Interviewer: The target is nitrogen regulatory protein P-II from Sediminispirochaeta: MIEMNIIANQSIEEDIIEVLEARGFRDNFSLFSPLFGRGRHGRREASAIWPEKNVMFYIVMEDDQIDVLVADLKMLKEKFEQEGIRCYVKRDISRLL

The starting antibody Fv is: VH: QVQLVQSGAEVKKPGSSVKVSCKASGGTFRVRRISWVRQAPGQGLEWMGWIYLSSGNTNYAQKFQGRVIITADESSNTAYMELNSLKSEDTAVYYCAKIGILDFLPNLPPTEDNQDIWGQGTMVTVSS VL: DIVLTQTPLSLPVSLGDQASISCRSSQSLDSSNGGNYLHWYLQKPGQSPKLLIYKVSNRYSGVPDRFSGSGSGTDFTLKISRVEAEDLGVYFCSQDGKGFRYTFGAGTKLELK

Predicted complex (target, then binder):
Amino acid sequence: MIEMNIIANQSIEEDIIEVLEARGFRDNFSLFSPLFGRGRHGRREASAIWPEKNVMFYIVMEDDQIDVLVADLKMLKEKFEQEGIRCYVKRDISRLL
Amino acid sequence: QVQLVQSGAEVKKPGSSVKVSCKASGGTFRVRRISWVRQAPGQGLEWMGWIYLSSGNTNYAQKFQGRVIITADESSNTAYMELNSLKSEDTAVYYCAKIGILDFLPNLPPTEDNQDIWGQGTMVTVSS
Amino acid sequence: DIVLTQTPLSLPVSLGDQASISCRSSQSLDSSNGGNYLHWYLQKPGQSPKLLIYKVSNRYSGVPDRFSGSGSGTDFTLKISRVEAEDLGVYFCSQDGKGFRYTFGAGTKLELK
């Protein structure tokens, strides 16, 4: 199993949700929103201390689902060039409950 | 089916403000983003902006920046569009819509989430 | 913002005619994945707009096969092979291929001669 973490500007939260749902991840992800942070590409003002409003998606999936979803996220990144999208994975995890 | 139901027609004087509501109800999925689009009589469509209902995050068209305020009440699944400093040129039908841009990915199957859904429109007339 | 220019603004037809409507964008709508986020709507009198064609050439659910879309870059076309009475109304192109902002063409009124 694979753990995927997607960190992006809140401006594209809905677009990421739509991708996840279209790929069958309707009820099997967690969303942290808003998430305050700093980024090289984000210019959105959230507060005086934290200039960016971000989101984080936490998703666990089977190994064979990752390539399609990463391709979709790359297409989102191309469409929304000024918004940050970063995707991190950990491999070889197990669900115990 | 999901439906977008808008508030009723309004008549306003120049210099005043109008606030139009748009309630999302029905269907098997939750509407998450609502766009506002207006149409002056005999004219084309103008996109004004959108809002995410859960976060309240907005994006405005450059033409309306500074005059439009789009807000949301997530608990009632309702978006609002307020247009300030009204002029006679602002006389139009105002639509709320879930514009279905879900298929920017090739080969995605059709789903309920990919549907375009438009409200019935709200006529706003600005006259002295 | 990306400007969409439609021609013609008015298109008088007889039933059974072919019809062709052009949409030109101020910037290329091409993407590295070959996608173009250019869409077509039909608005009949007294109704809200209805999606007809999405991503240049894909017919929305329930749209007859007499409607076809084509194009790339800055130039896009909607064609109707045989106009029927139910096809009369105003056609708009729209785009959402760059950033968050949507734009619409000015519309083309398809009407009887």

Where do they meet?

Designer: Along two helical stretches, around Glu14–Arg23 and Asp72–Lys79, and neighbouring loops, a surface rich in acidic residues. H: and L: mark the antibody's heavy and light chains, each numbered sequentially; target residues have no prefix. All structures and effects here are computed predictions, judged at the interface, rather than measurements.

Interviewer: What does H:R32H do in CDR-H1?

Designer: H:Arg32 packs against Glu14 and Ile17 and forms a salt bridge with Glu21. The substitution scores above the start and becomes the incumbent. Histidine lies against Ile17 and Glu18 and hydrogen-bonds to Glu21, while H:Arg30 takes over the bridge. The compact ring may fit this helix better.

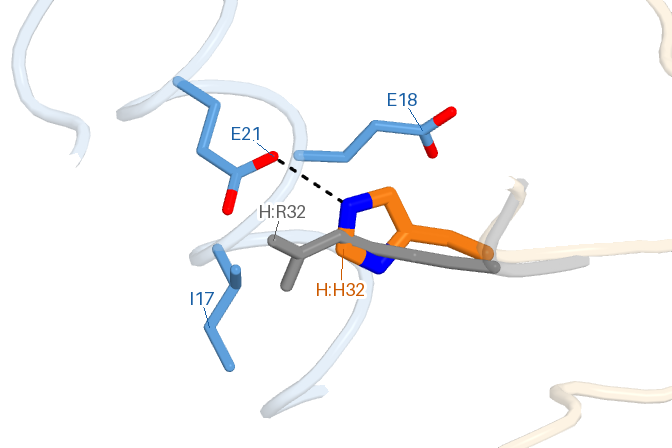
H:R32H near Ile17, Glu18 and Glu21, with the old side chain gray, the new orange and target residues blue. Here and below, any dashes link polar atoms that lie close in one sampled model; some don't hold up in repeat predictions, and the text doesn't count them.

Interviewer: And L:S31E, in CDR-L1?

Designer: L:Ser31 grazes Glu78. The predicted effect is negative, so serine stays. The new carboxylate sits near Glu78, probably repelling it.

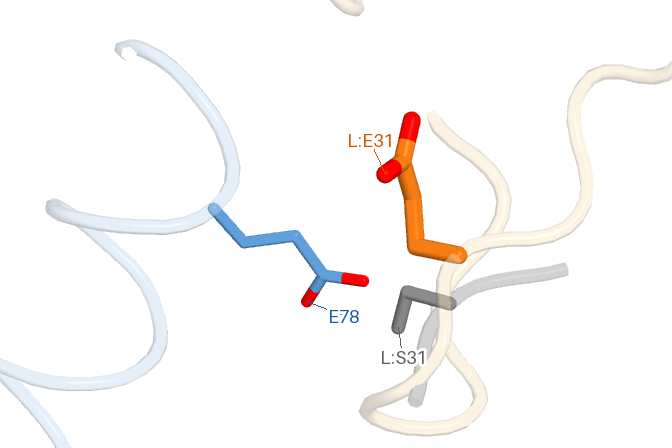
L:S31E beside Glu78.

Interviewer: What about H:R30N, H:R33A and H:I101P together?

Designer: H:Arg30 pairs with Glu21, H:Arg33 with Asp15 and Glu18, and H:Ile101 rests on Glu18. The variant ranks far lower, with no reliable placement. Lost charge pairing or a proline-constrained CDR-H3 could be responsible.

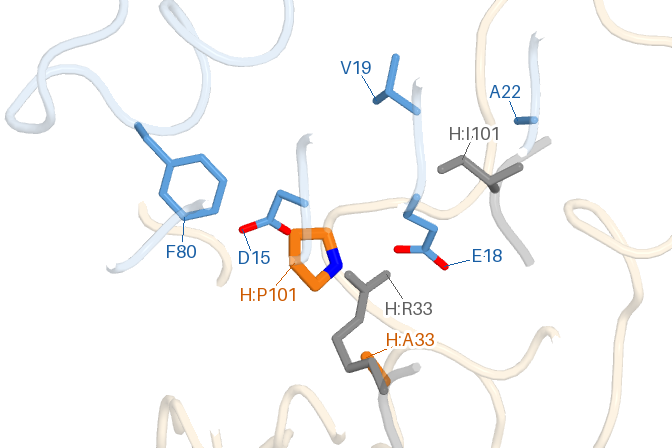
H:I101P and H:R33A with Asp15, Glu18 and Val19.

Interviewer: How do H:N57L, L:K98R and L:F100V fare?

Designer: H:Asn57 brushes Ser11, L:Lys98 bridges to Glu81, and L:Phe100 nestles against Leu76, Lys79 and Phe80. This set scores far below the incumbent, and its position is uncertain. Valine may leave the phenyl ring's space unfilled, though no substitution is isolated.

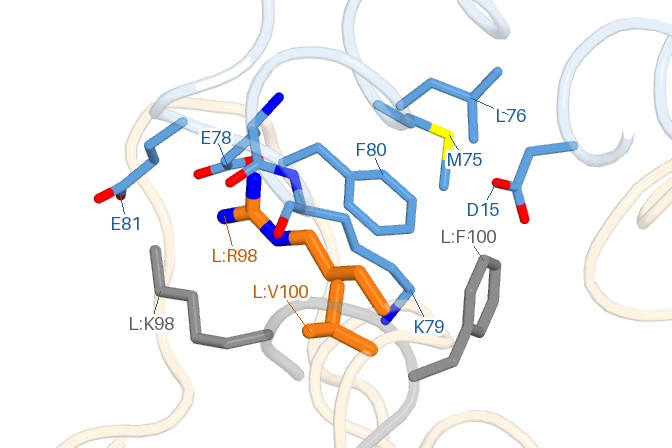
L:F100V and L:K98R with Leu76, Lys79, Phe80 and Glu81.

Interviewer: And H:D113F, in CDR-H3?

Designer: H:Asp113 forms a salt bridge with Arg26. The predicted effect is neutral, so aspartate remains. Phenylalanine leans on Glu21 and Ala22, perhaps offsetting the lost bridge.

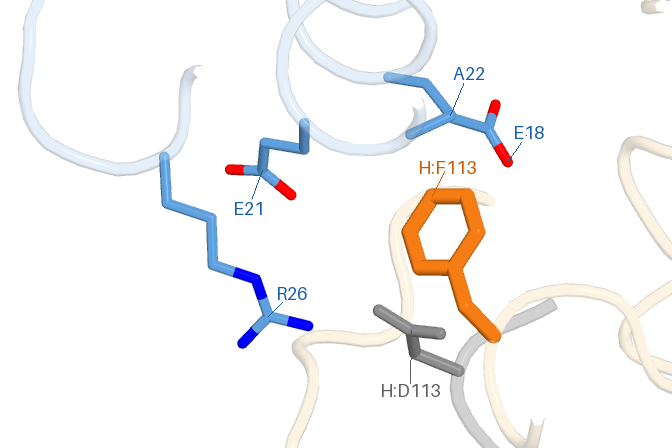
H:D113F near Glu21, Ala22 and Arg26.

Interviewer: What happens with L:N33S?

Designer: L:Asn33 touches Met75 and hydrogen-bonds to Glu78. The variant scores level with the incumbent and isn't kept. Serine preserves both contacts and adds a backbone bond to Glu78, so either small polar residue seems adequate here.

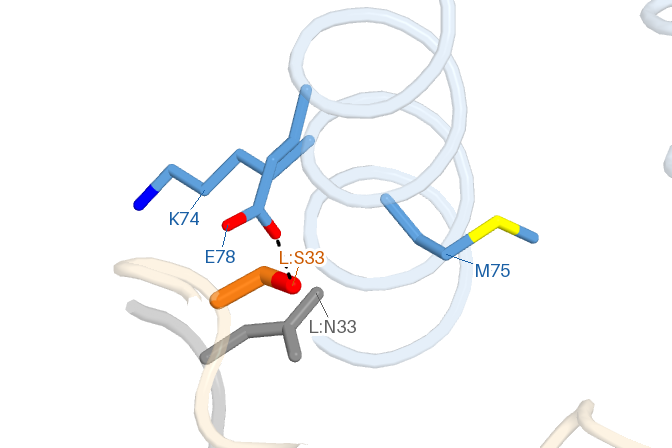
L:N33S beside Met75 and Glu78.

Interviewer: Take H:S55N, H:N57K and H:D116I.

Designer: H:Ser55 hydrogen-bonds to Glu14 through backbone and side chain, H:Asn57 skims Ser11, and H:Asp116 has no lasting contact. The ranking hardly moves, and the incumbent stands. Asparagine 55 loses those bonds, but lysine reaches Ser11's backbone, and H:Arg30 and H:His32 engage Glu14, possibly compensating.

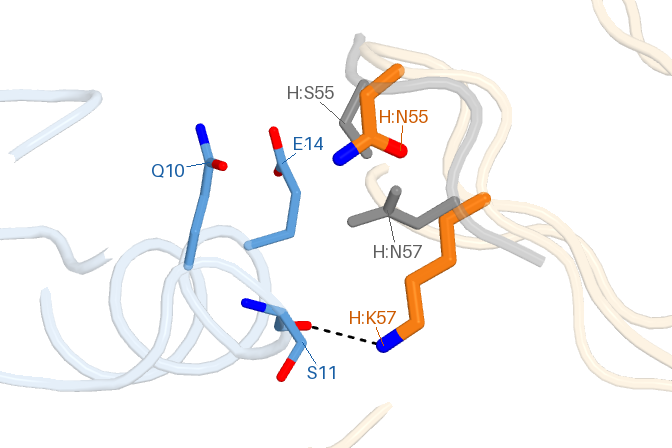
H:S55N and H:N57K near Ser11 and Glu14.

Interviewer: What of H:F104Y with L:G97F?

Designer: H:Phe104 packs against Met75, Leu76 and Lys79, and L:Gly97's backbone bonds to Lys79. They rank about even with the incumbent and are dropped. Tyrosine makes no consistent contact, and the new phenylalanine only grazes Glu78 and Lys79. L:Ser31 gains a bond to Glu78, but the contacts don't fully explain the tie.

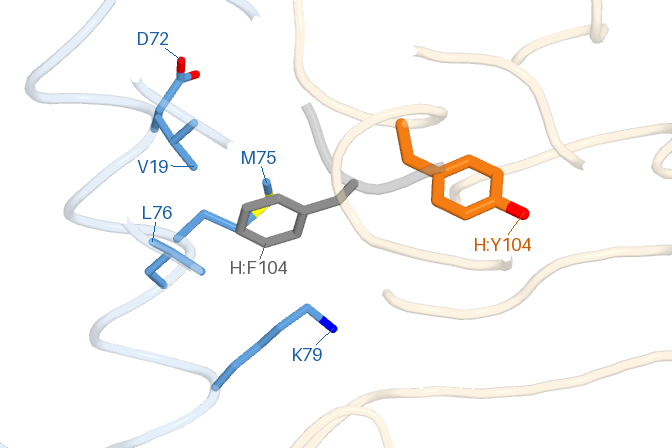
H:F104Y near Met75, Leu76 and Lys79.

Interviewer: And a round combining H:P106V, H:D113I and L:G99I?

Designer: H:Pro106 touches Met75 and bonds through its backbone to Arg23, H:Asp113 pairs with Arg26, and L:Gly99 bonds backbone to backbone with Lys79. The trio is predicted to destabilize the complex greatly, leaving no dependable arrangement. Branched side chains might distort either CDR3 loop.

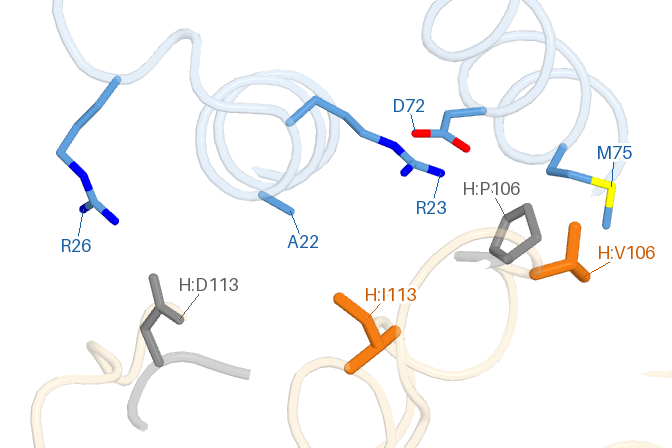
H:P106V and H:D113I with Arg23, Arg26 and Met75.

Interviewer: How about H:R30A, H:Y52R and H:S54K?

Designer: H:Arg30 bridges to Glu21, H:Tyr52 covers Glu14 and Asp15 and hydrogen-bonds to the latter, and H:Ser54 brushes Glu14. The predicted effect is about nil, so none is retained. Alanine loses contact, arginine pairs with Asp15 and bonds to Ser11's backbone, and lysine engages Glu14. One salt bridge seems to replace another.

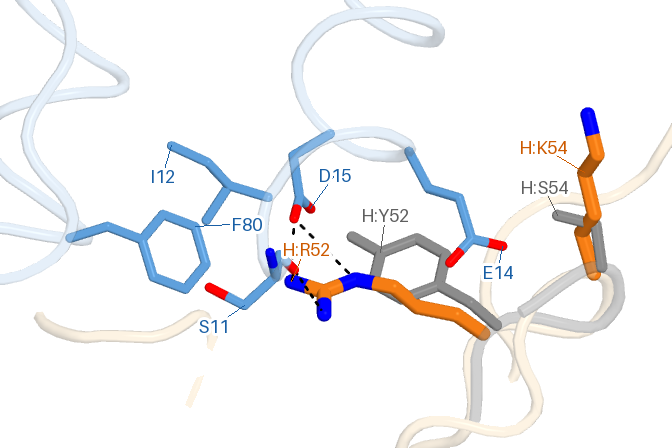
H:Y52R and H:S54K near Ser11, Glu14 and Asp15.

Interviewer: What do H:L53I and L:Y37N do?

Designer: H:Leu53 lightly touches Glu14, and L:Tyr37 rests on Met75. The pair scores much like the incumbent, which stays. Isoleucine still skims Glu14 and asparagine just reaches Lys79, suggesting neither position contributes much here.

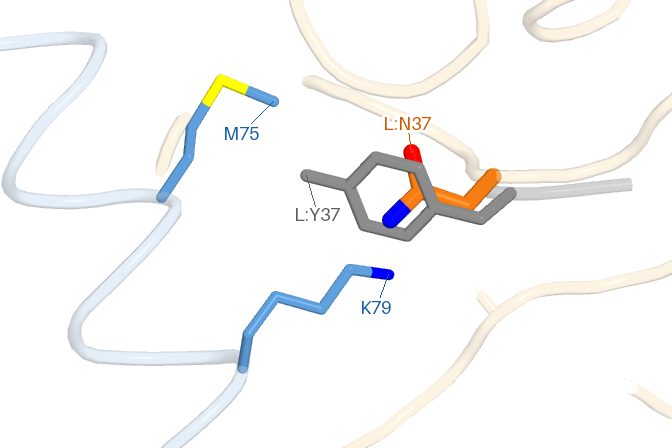
L:Y37N near Met75 and Lys79.

Interviewer: And H:Y52H, L:S31G and L:G99R?

Designer: H:Tyr52 contacts Glu14 and Asp15, L:Ser31 grazes Glu78, and L:Gly99 has its backbone bond to Lys79. This combination ranks higher and becomes the incumbent. Histidine keeps the Asp15 hydrogen bond, and glycine remains marginal. Arginine preserves the backbone bond, packs against Phe80 and pairs with Glu83. That added reach plausibly helps, though the three share the credit.

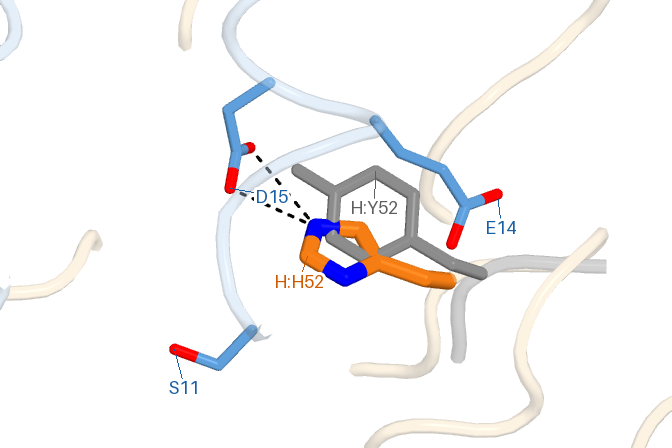
H:Y52H with Ser11, Glu14 and Asp15.

Interviewer: What about L:G97Y, in CDR-L3?

Designer: L:Gly97's backbone hydrogen-bonds to Lys79. The predicted effect is strongly negative, so glycine stays. Tyrosine loses that bond and the antibody shifts, breaking H:His32's bond to Glu21 and H:His52's to Asp15. Phenylalanine was tolerated here earlier, so the cost of a ring may depend on its neighbours or on tyrosine's hydroxyl.

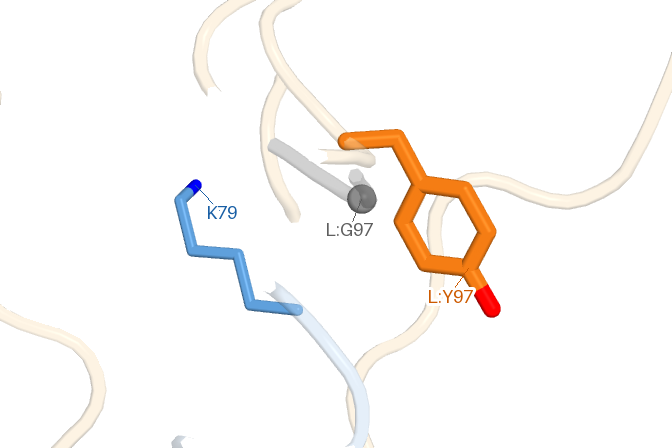
L:G97Y beside Lys79.

Interviewer: And H:S55L, in CDR-H2?

Designer: H:Ser55 makes two hydrogen bonds to Glu14. Leucine scores far below it, with no trustworthy placement. Since asparagine was tolerated in a combination, a nonpolar group beside this acidic patch may be the problem.

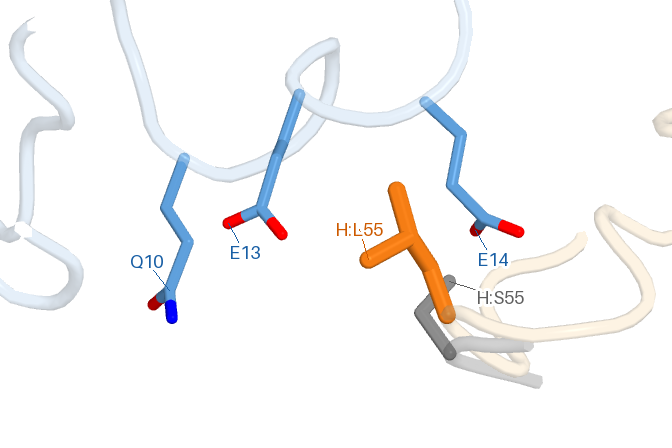
H:S55L with Gln10, Glu13 and Glu14.

Interviewer: How do H:F29D and L:S32Q fare?

Designer: H:Phe29 just reaches Arg26, and L:Ser32 bonds to Glu78 through backbone and side chain. Together the substitutions are predicted to stabilize the complex, giving a new incumbent. Aspartate forms a salt bridge with Arg26, while glutamine keeps only the backbone bond. The new bridge may outweigh aspartate's closeness to Glu21, but neither substitution is tested alone.

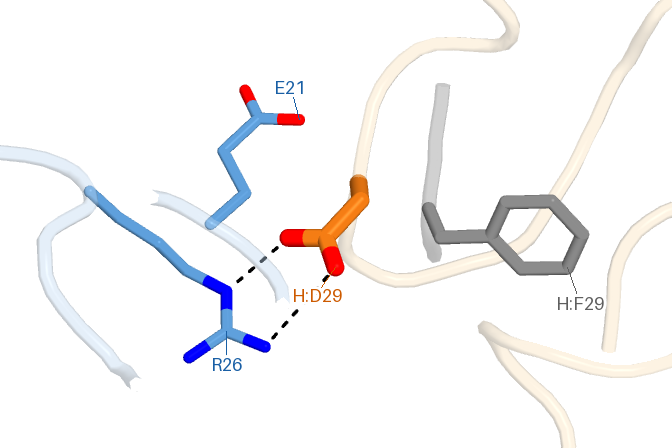
H:F29D near Glu21 and Arg26.

Interviewer: What does H:N57K do by itself?

Designer: H:Asn57 now hydrogen-bonds to Ser11's backbone. The variant ranks far lower and is discarded. Lysine merely packs against Ser11, and H:Ser54's bond to Glu14 and H:His32's contact with Ile17 disappear. Lysine did bond to Ser11 in the earlier neutral combination, so its fit probably depends on the surrounding loop.

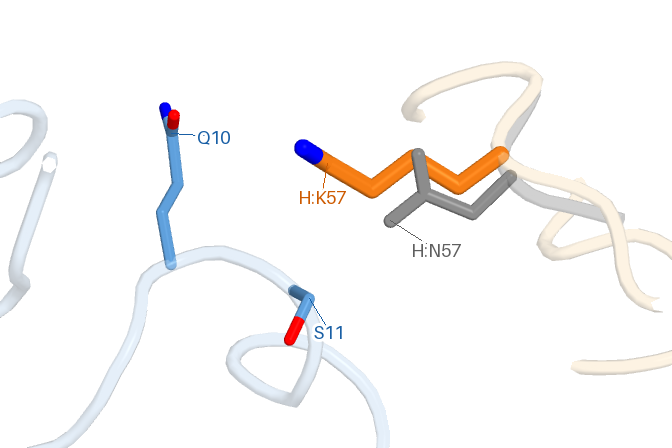
H:N57K near Gln10 and Ser11.

Interviewer: And H:F104L with L:N33S?

Designer: H:Phe104 by now has no stable contact, and L:Asn33 brushes Met75 and Glu78. The pair scores below the incumbent. Yet leucine packs against Met75 and Lys79, and serine bonds twice to Glu78, so the contacts don't account for the decline.

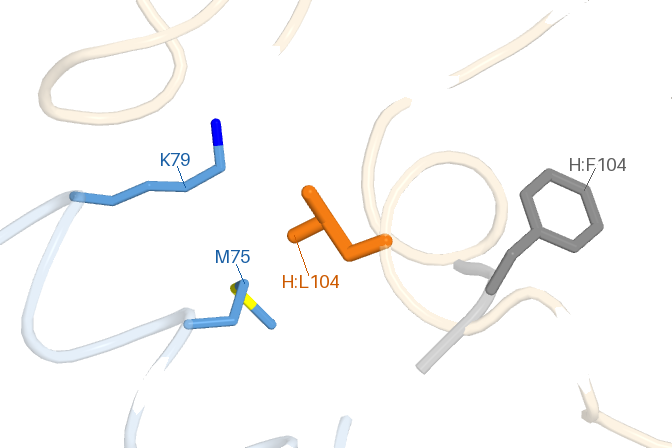
H:F104L near Met75 and Lys79.

Interviewer: Which design comes out on top?

Designer: The one carrying H:F29D, H:R32H, H:Y52H, L:S31G, L:S32Q and L:G99R. It ranks far higher than the start, with a confidently predicted interface: VH: QVQLVQSGAEVKKPGSSVKVSCKASGGTDRVHRISWVRQAPGQGLEWMGWIHLSSGNTNYAQKFQGRVIITADESSNTAYMELNSLKSEDTAVYYCAKIGILDFLPNLPPTEDNQDIWGQGTMVTVSS VL: DIVLTQTPLSLPVSLGDQASISCRSSQSLDGQNGGNYLHWYLQKPGQSPKLLIYKVSNRYSGVPDRFSGSGSGTDFTLKISRVEAEDLGVYFCSQDGKRFRYTFGAGTKLELK

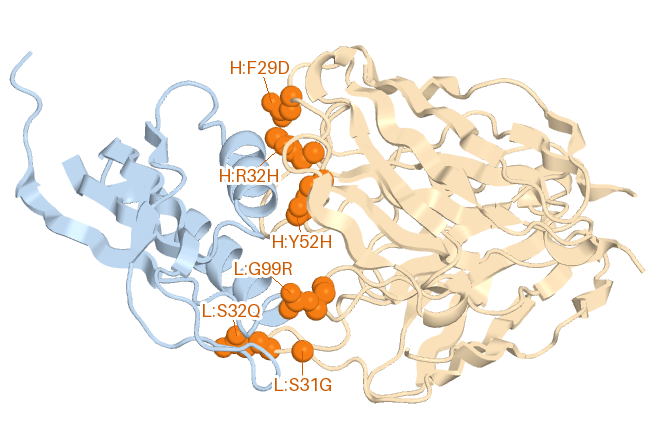
The final complex, target pale blue and binder pale orange, with side chains that differ from the start as orange spheres.

Interviewer: So what does this target want from a binder?

Designer: Along the first helix, the predictions favor hydrogen-bond donors and positive charge: H:His32 at Glu21, H:Arg33 at Asp15 and Glu18, H:His52 at Asp15, and H:Ser55 at Glu14, with H:Asn57 on nearby Ser11. Across the site, they favor L:Lys98 and L:Arg99 facing Glu81 and Glu83, and aspartates where the target is basic: H:Asp29 at Arg26 and L:Asp96 at Lys79. L:Phe100 supplies aromatic packing against Leu76 and Phe80, and H:Pro106 and H:Leu108 meet Arg23. Several of these are inferred from contacts or grouped substitutions only.

The predictions disfavor an acid at L:31 beside Glu78, leucine at H:55, and, in these surroundings, tyrosine at L:97 or lysine at H:57.